# Mutating a minibinder against tRNA-specific adenosine deaminase

The target is tRNA-specific adenosine deaminase from Betaproteobacteria.

Target sequence: MKNDSLIHWHSMFMGVALLAAARSKDARKRNGACIVGPDNKISGVGYNGLPRGCDDHDEHYWQDDDSDPLNSRHSYIVHAEQNAILNCTSLPLHGSTIYATQYPCPRCVQSIIQVGIKRVVYLDKKAHQERVNAASEKMLADAGVEIESLQALQPESAEWSAELAQFIETSTTNR

Starting binder: SSMAEFLKETLAFIAESKQELREMIKELKEDGEGNEERIENAAFILSDLEQAEEQFKKFLEKFQ

Predicted structure:
């Protein structure tokens, strides 16, 4: 008998993360995350966005001057992984897996490790962020947290996730 | 098709997950004060799953 249930689990959870990402108000960078316990139950979902109480329509938060933290959007945006952890129904998350649409940055990796997440499954990894990703990789490796791309783990699940992502993009663009 | 079967299984899983979250919220309310943050977190996940369910249903239409 094939392990068809394993393929469907990874596809399901990354699909939830992708659909969470579609809720993000950041039209340039939409990321999502889904946290699943060892019993395969969803315990957290998140997408990137401004903190609660910060108005998405306030142009101040979306400026691109990275030399000045006050005027840099990167100072204000909460990453999908952080929001998924903060939205979990309970802590700690020992033995959990996080499904992320984007390779986690070092700050998200710190939180991932500290809450007890055992495994990270990611969809995309940006080549131009190689040194930042290397910092994440070192912490995960030293902490004994597994990280794998969905493509390497189950190529068929990655193909299905890519098709869903394209569907989402087409649907949001046509509005 | 295998995509349609995957999406139907995903929708069934989401429906079950939503029911489990509703039961968790009920139990947390019955346990008394001090559970407000956990209730809000469960409600966030429930809302996210409701929207995901809508989009998976639309996606499923593509393959039927």
């Amino acid at each position: 008998m094939k392990n068809d249930s394993l393929i469907h689990w990874h596809s399901m959870f990354m699909g939830v993360a992708l659909l969470a990402a579609a809720r993000s108000k950041d039209a340039r960078k939409r990321n999502g995350a889904c946290i699943v316990g060892p019993d395969n139950k969803i315990s957290g979902v998140g997408y990137n966005g401004l903190p609660r109480g910060c108005d998405d329509h306030d142009e101040h938060y979306w400026q691109d001057d990275d030399s000045d933290p006050l005027n840099s959007r990167h100072s204000y945006i909460v990453h999908a992984e952080q929001n998924a952890i903060l939205n979990c129904t309970s802590l700690p998350l020992h033995g959990s897996t996080i499904y992320a649409t984007q390779y986690p940055c070092p700050r998200c990796v710190q939180s991932i490790i500290q809450v007890g997440i055992k495994r990270v499954v990611y969809l995309d990894k940006k080549a131009h962020q190689e040194r930042v990703n290397a910092a994440s990789e070192k912490m995960l490796a030293d902490a004994g947290v597994e990280i794998e791309s969905l493509q390497a783990l189950q190529p068929e699940s990655a193909e299905w996730s890519a098709e869903l992502a394209q569907f989402i993009e087409t649907s949001t663009t046509n509005r | 098709s295998s995509m349609a079967e995957f999406l139907k299984e995903t929708l069934a899983f989401i429906a079950e997950s939503k029911q489990e979250l509703r039961e968790m919220i009920k139990e947390l309310k019955e346990d008394g004060e001090g559970n407000e943050e956990r209730i809000e977190n469960a409600a966030f996940i429930l809302s996210d799953l409701e929207q995901a369910e809508e989009q998976f249903k639309k996606f499923l239409e593509k393959f039927q």

Every structure and every change in binding described here is computed, not measured.

## F13L/N41F/K58T/F59L

What does F13L/N41F/K58T/F59L do to the starting design?

Prediction: A large loss. In the starting design, binder F13 rests on target W9, M12, F13 and I42, binder N41 hydrogen-bonds to the target's C88 backbone, and binder F59 covers target E163, L164 and F167. Binder K58 lies near the like-charged target R175. The variant cannot be placed reliably, so no single mutation can be blamed.

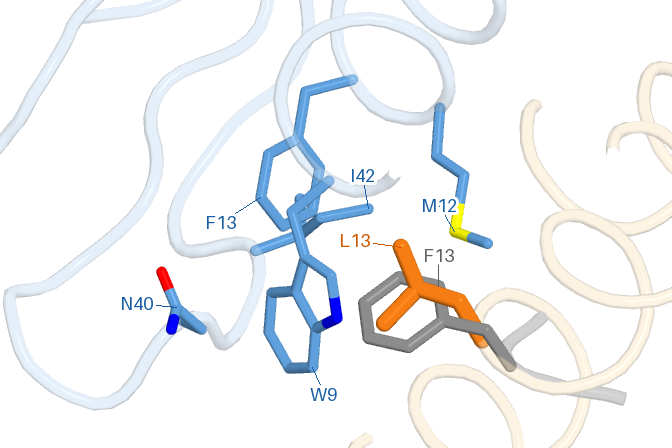
F13L near target W9, M12, F13 and I42, with the old side chain gray, the new one orange and the target blue. Dashes in these pictures mark polar contacts in a single prediction; the discussion ignores those that don't recur across predictions.

## S17Q

How does the longer side chain of S17Q fare in helix 1?

Prediction: Computed binding goes up sharply. Serine has no lasting contact, whereas glutamine lies against target K41 and hydrogen-bonds to the target's I42 backbone. Its extra reach probably explains the gain in this setting. This variant becomes the current lead.

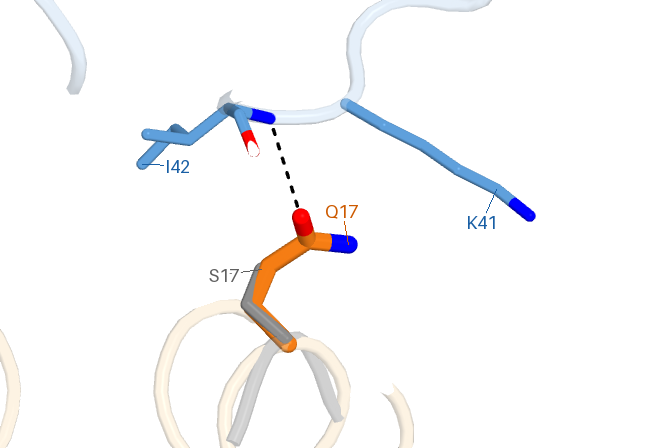
S17Q with target K41 and I42.

## Q51F/F56Y

What follows from Q51F/F56Y in helix 2?

Prediction: The pair is predicted to improve binding. Binder F51 gives up glutamine's hydrogen bond to target R23 but spreads across target L19, A22 and R23. Binder Y56 keeps phenylalanine's contacts with target G15, L19 and L164. The ring at 51 plausibly helps by covering nonpolar surface, though neither mutation is tested alone. Both join the current lead.

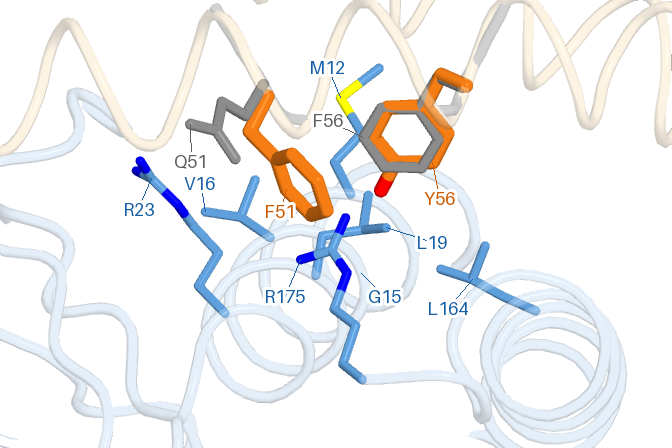
Q51F/F56Y with target G15, L19, R23 and L164.

## F6T/E37Q/R38Q/Y56W

Where does F6T/E37Q/R38Q/Y56W rank against the current lead?

Prediction: It is inferior by the score. Binder T6 hydrogen-bonds to target H8 but loses the ring's contact with target S11 and M12. Binder Q38 drops arginine's hydrogen bond to the target's T89 backbone, and Q37 only grazes target R52. Binder W56 adds contact with target V16, apparently without making up the difference.

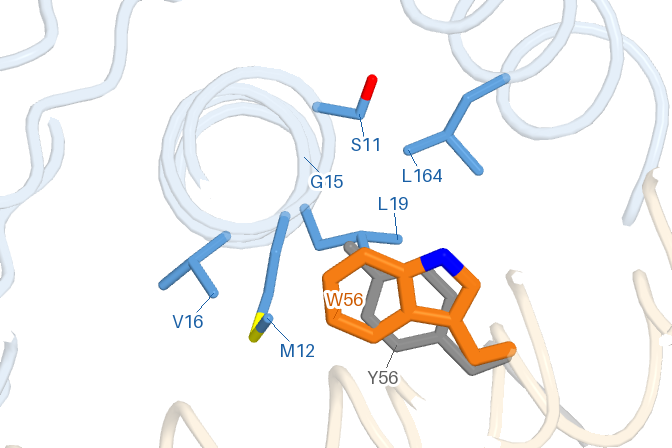
Y56W with target G15, V16, L19 and L164.

## E20Y

What happens when E20Y puts a ring in place of an acid?

Prediction: Computed binding goes down. Tyrosine still lies against target K41 but cannot form glutamate's salt bridge. Binder N41 also loses hydrogen bonds to target R52 and the L86 backbone, so the salt bridge need not be the cause. E20 stays.

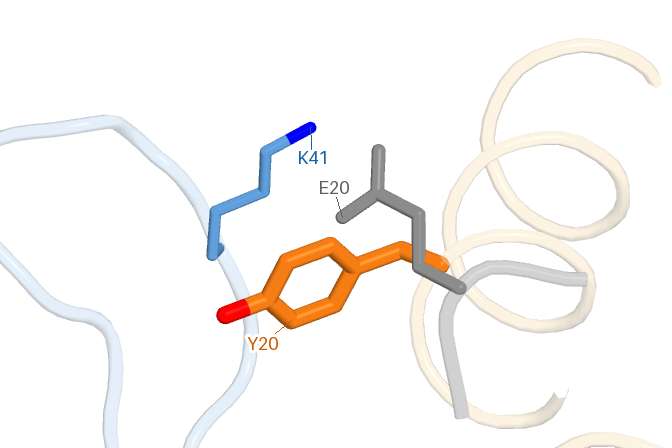
E20Y with target K41.

## F6R/I14V/D48I/F59W

What is the net effect of F6R/I14V/D48I/F59W, spread over both helices?

Prediction: A gain. Binder I48 trades aspartate's salt bridge with target R23 for nonpolar contact with target A20, while keeping V45. Binder W59 retains target E163, L164 and F167 and also reaches W160. Binder R6 keeps only target W160 of phenylalanine's partners, and position 14 still has no regular contact. Broader hydrophobic packing may be responsible, but credit cannot be divided. All four mutations enter the current lead.

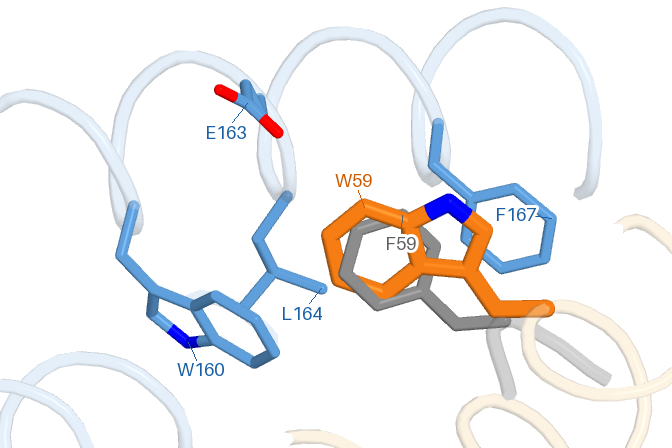
F59W with target W160, E163, L164 and F167.

## E5D/L7V/L21T/A52L

How does the interface respond to E5D/L7V/L21T/A52L?

Prediction: The set is strongly damaging. Binder A52 sits against target L19; leucine also reaches target M12 and G15, and the binder shifts, suggesting too little room. Binder V7 still meets target W160, while D5 and T21 lose faint contacts with target L6 and I42, respectively.

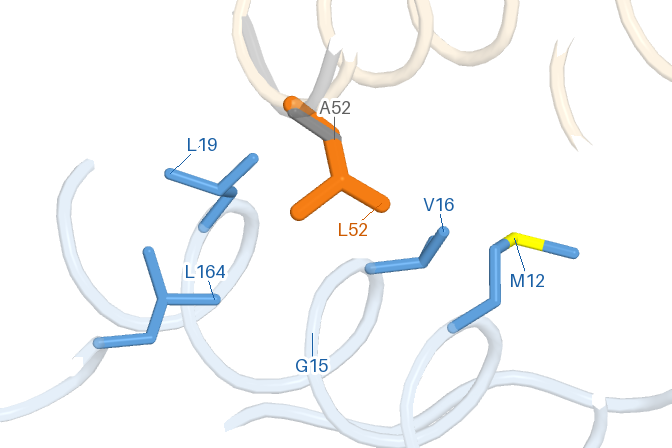
A52L with target M12, G15 and L19, the old binder laid onto the new pose.

## E20Y

What does E20Y do in the lead that now carries F6R/I14V/D48I/F59W?

Prediction: It is tolerated, with essentially no change. Tyrosine again keeps contact with target K41 and loses the salt bridge, but the other contacts hold. The salt bridge therefore seems dispensable here, and the mutation's cost appears to depend on its background. The current lead stands.

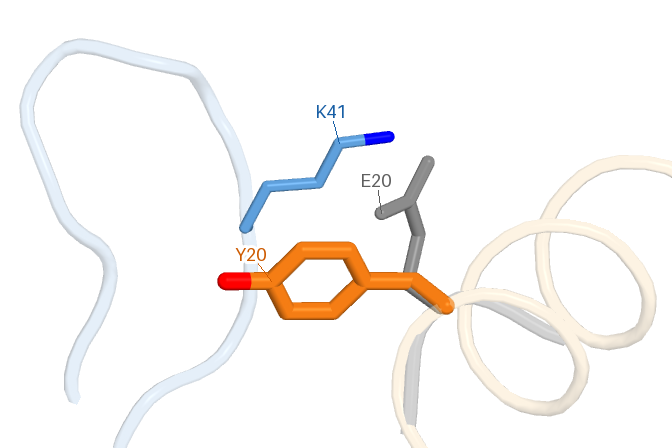
E20Y beside target K41.

## Q55M/K62R

Does Q55M/K62R, toward the end of helix 2, change anything?

Prediction: Computed binding stays level. Binder M55 keeps target L19 and exchanges a hydrogen bond to target S171 for packing against F167 and I168, perhaps an even trade. Binder R62 lies on target F167 as lysine does. Neither is kept.

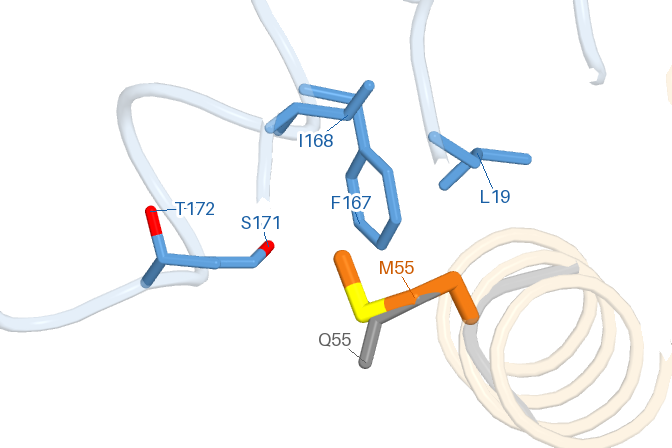
Q55M with target L19, F167, I168 and S171.

## E9L/A42F/L49R/F51L

What should we expect of E9L/A42F/L49R/F51L?

Prediction: A large loss, with no dependable binding position. In the current lead, binder E9 hydrogen-bonds to the target's S5–I7 loop, A42 grazes target T89, L49 meets target V16, and F51 covers target L19, A22 and R23. A charge beside V16 or a smaller side chain at 51 could hurt, but the cause is unresolved.

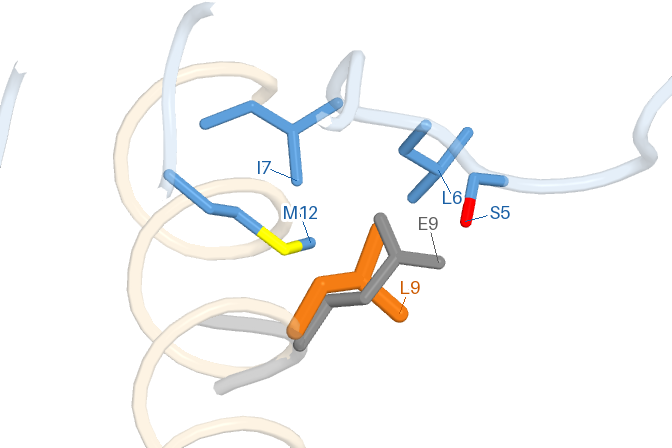
E9L with target S5, L6 and I7, the variant laid onto the earlier design's pose.

## F51V/K58V

How do the two valines of F51V/K58V perform?

Prediction: They greatly impair binding. Binder V51 only brushes target L19, leaving A22 and R23 behind. Binder K58 has just faint contact with target F167 and S171 to lose, so the missing ring at 51 is the likelier cause. New salt bridges elsewhere do not rescue the variant.

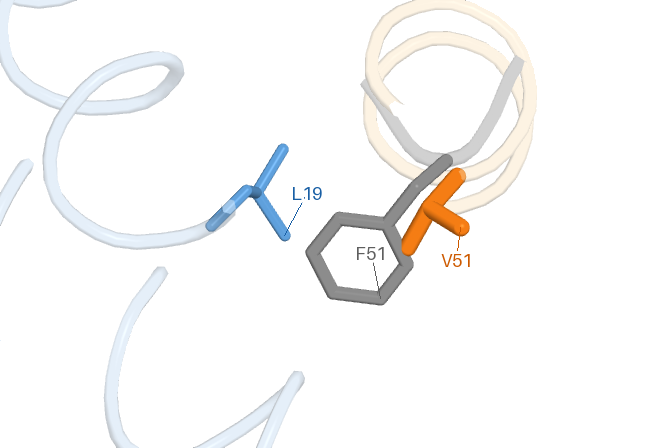
F51V with target L19, the old binder laid onto the new pose.

## F13L/W59K

What comes of F13L/W59K, with one mutation in each helix?

Prediction: Computed binding falls steeply. Binder L13 keeps target M12 and swaps target F13 for H8 and W9. Binder K59 retains only target F167, losing W160, E163 and L164. Replacing a broad ring with a charged chain on this largely hydrophobic patch is a plausible cause.

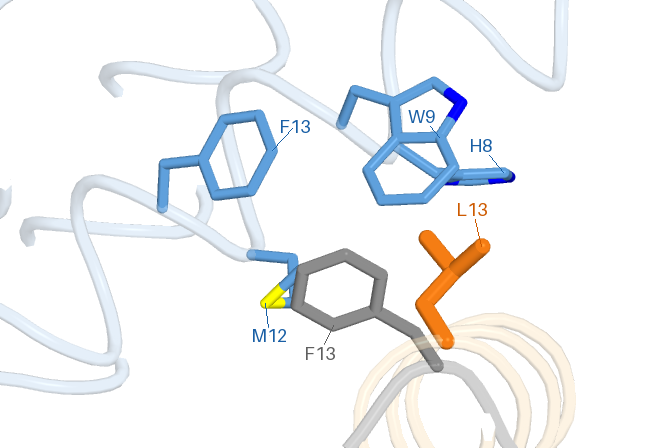
F13L with target H8, W9, M12 and F13.

## E20Q/F44M/I45Y/Q55F

How is E20Q/F44M/I45Y/Q55F judged?

Prediction: It is far inferior by the score, and its placement is uncertain. The mutations replace binder E20 at target K41, F44 at target Y47, I45 at the target's S43–V45 strand, and Q55 at target L19 and S171. Tyrosine may be too bulky against that strand, but there are no trustworthy new contacts to confirm it.

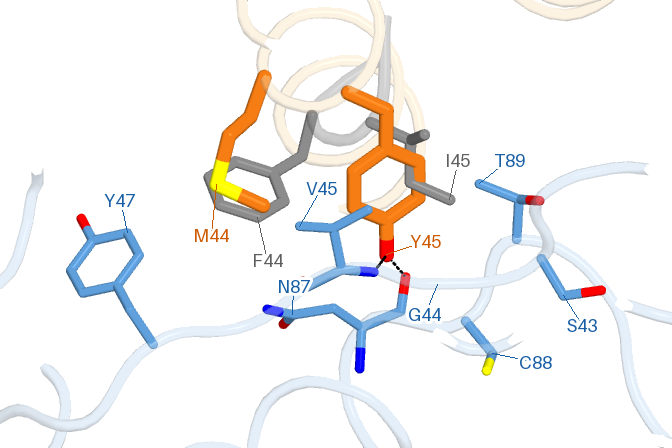
I45Y/F44M with target S43, G44, V45 and Y47.

## R6I/E9K/F13L/Q55K

What results from R6I/E9K/F13L/Q55K?

Prediction: No appreciable change. Binder I6 keeps target W160 and adds I7 and E156, while binder K9 leaves the loop hydrogen bonds for contact with target H8. Binder K55 keeps target L19 but loses S171. Binder L13 meets the same residues as in F13L/W59K, which points toward W59K as the main problem there. The current lead is retained.

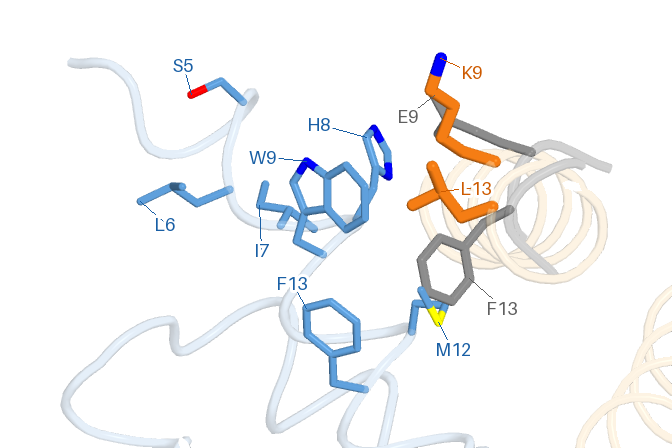
F13L/E9K with target S5, L6, I7, H8, W9, M12 and F13.

## F13N/A42T/F51R/A52W

What does the target make of F13N/A42T/F51R/A52W?

Prediction: A large loss, with the binder in a different pose. Binder W52 leaves target L19 for M12, F13, V16 and F167, and binder R51 leaves its patch to hydrogen-bond to the target's S171 backbone. Binder N13 only skims target N40, and T42 still grazes target T89. As with A52L, bulk at 52 may displace the helix, though losing F51 could matter too.

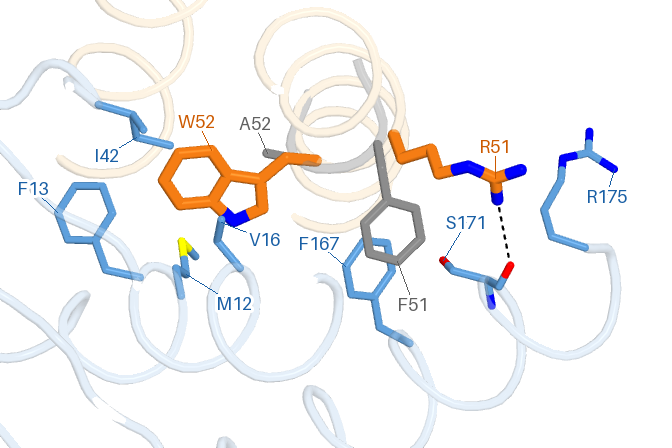
F51R/A52W with target M12, F13, V16, F167 and S171, the old binder laid onto the new pose.

## E20Y/A42S/I45T/W59M

How does E20Y/A42S/I45T/W59M compare with the current lead?

Prediction: It is about equal by the score. Binder Y20 lacks the salt bridge to target K41, and T45 holds the target strand only loosely, but S42 gains a hydrogen bond to target T89. Binder M59 keeps target L164 and F167; unlike lysine, it may preserve enough nonpolar packing. Nothing is carried forward.

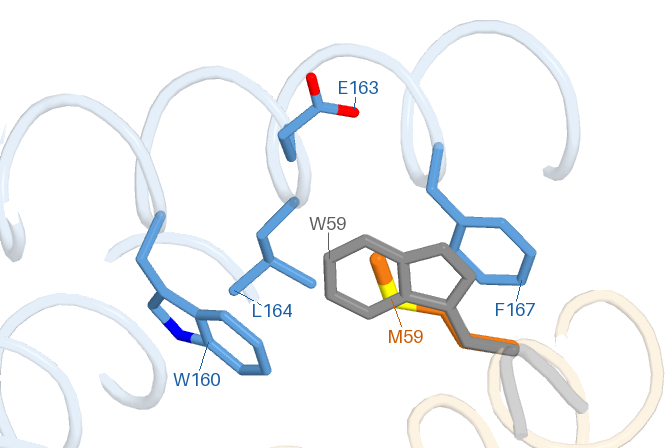
W59M with target W160, E163, L164 and F167.

## E9Y

What does E9Y do on its own?

Prediction: It is neutral. Glutamate hydrogen-bonds to target S5 and the backbone of L6 and I7. Tyrosine gives up those bonds and rests on target S5, I7 and M12, so the bonds appear replaceable. E9 remains.

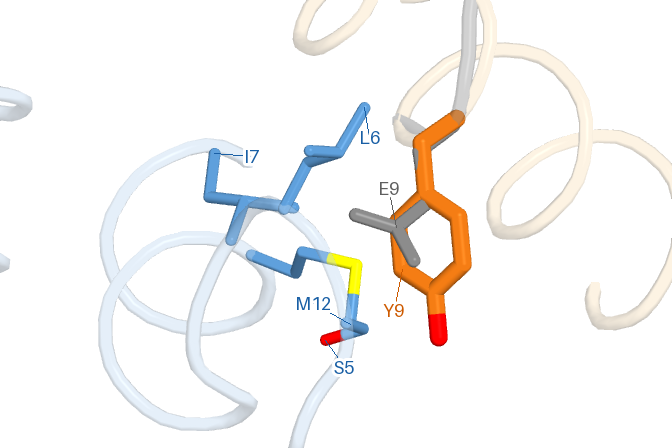
E9Y with target S5, L6, I7 and M12.

## E9F

And E9F, the same ring without its hydroxyl?

Prediction: Computed binding again holds steady. Phenylalanine leaves the target loop and contacts only target M12. Binder position 9 seems to contribute little that is specific, and the current lead is unchanged.

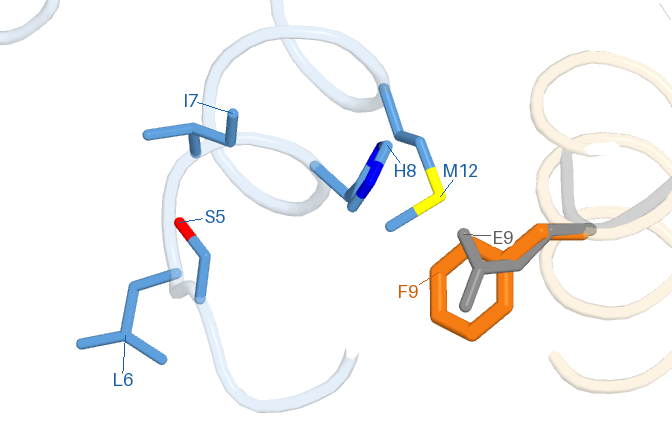
E9F with target S5, L6, I7 and M12.

## F13M/Q17S

What happens when F13M/Q17S pairs a methionine with the original serine?

Prediction: The pair is tolerated, without a gain. Binder M13 keeps target M12 and exchanges target F13 for I7 and W9. Binder S17 loses glutamine's hydrogen bonds to the target's N40 and I42 backbone. The contacts do not clearly explain why undoing S17Q costs so little; methionine or the mutations adopted since may compensate. The variant is not adopted.

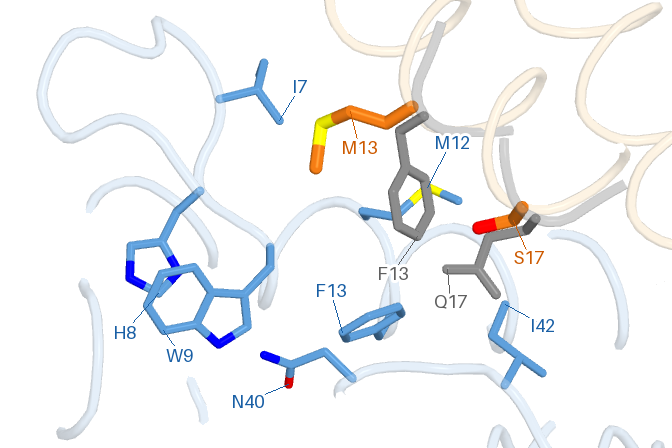
F13M/Q17S with target I7, W9, M12, N40 and I42.

## What the predictions favor for this target

The best design overall carries F6R/I14V/S17Q/D48I/Q51F/F56Y/F59W. It is far superior to the start by the score, and its interface is modelled with confidence.

Final binder: SSMAERLKETLAFVAEQKQELREMIKELKEDGEGNEERIENAAFILSILEFAEEQYKKWLEKFQ

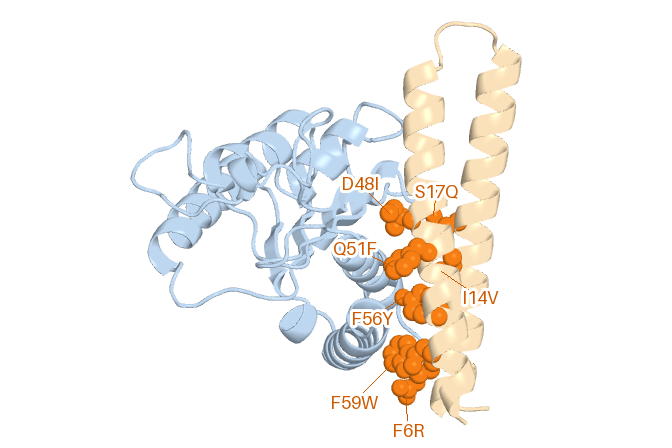
The final complex, with the target pale blue, the binder pale orange and side chains that differ from the start as orange spheres.

The predictions favor a largely hydrophobic face on binder helix 2. Position 51 suits an aromatic ring over target L19, A22 and R23, with a small alanine beside it at 52. Binder I45, I48 and L49 cover the target's S43–V45 strand, A20 and V16, and binder Y56 meets target L19 and L164. Position 59 suits a sizeable nonpolar side chain at target L164 and F167, with tryptophan also reaching W160.

Among polar contacts, glutamine at binder 17 reaches the target backbone at I42 and gives the only predicted gain from a lone mutation, although its value seems to depend on context. Binder R38 and N41 hydrogen-bond to the target backbone at T89 and C88. Binder position 9 is permissive, as is 20 in the final background, while 13 accepts leucine or methionine in some combinations.

The changes to avoid are removing the ring at 51, enlarging 52 and placing lysine at 59. Each appears only in variants with large predicted losses, though always alongside other mutations.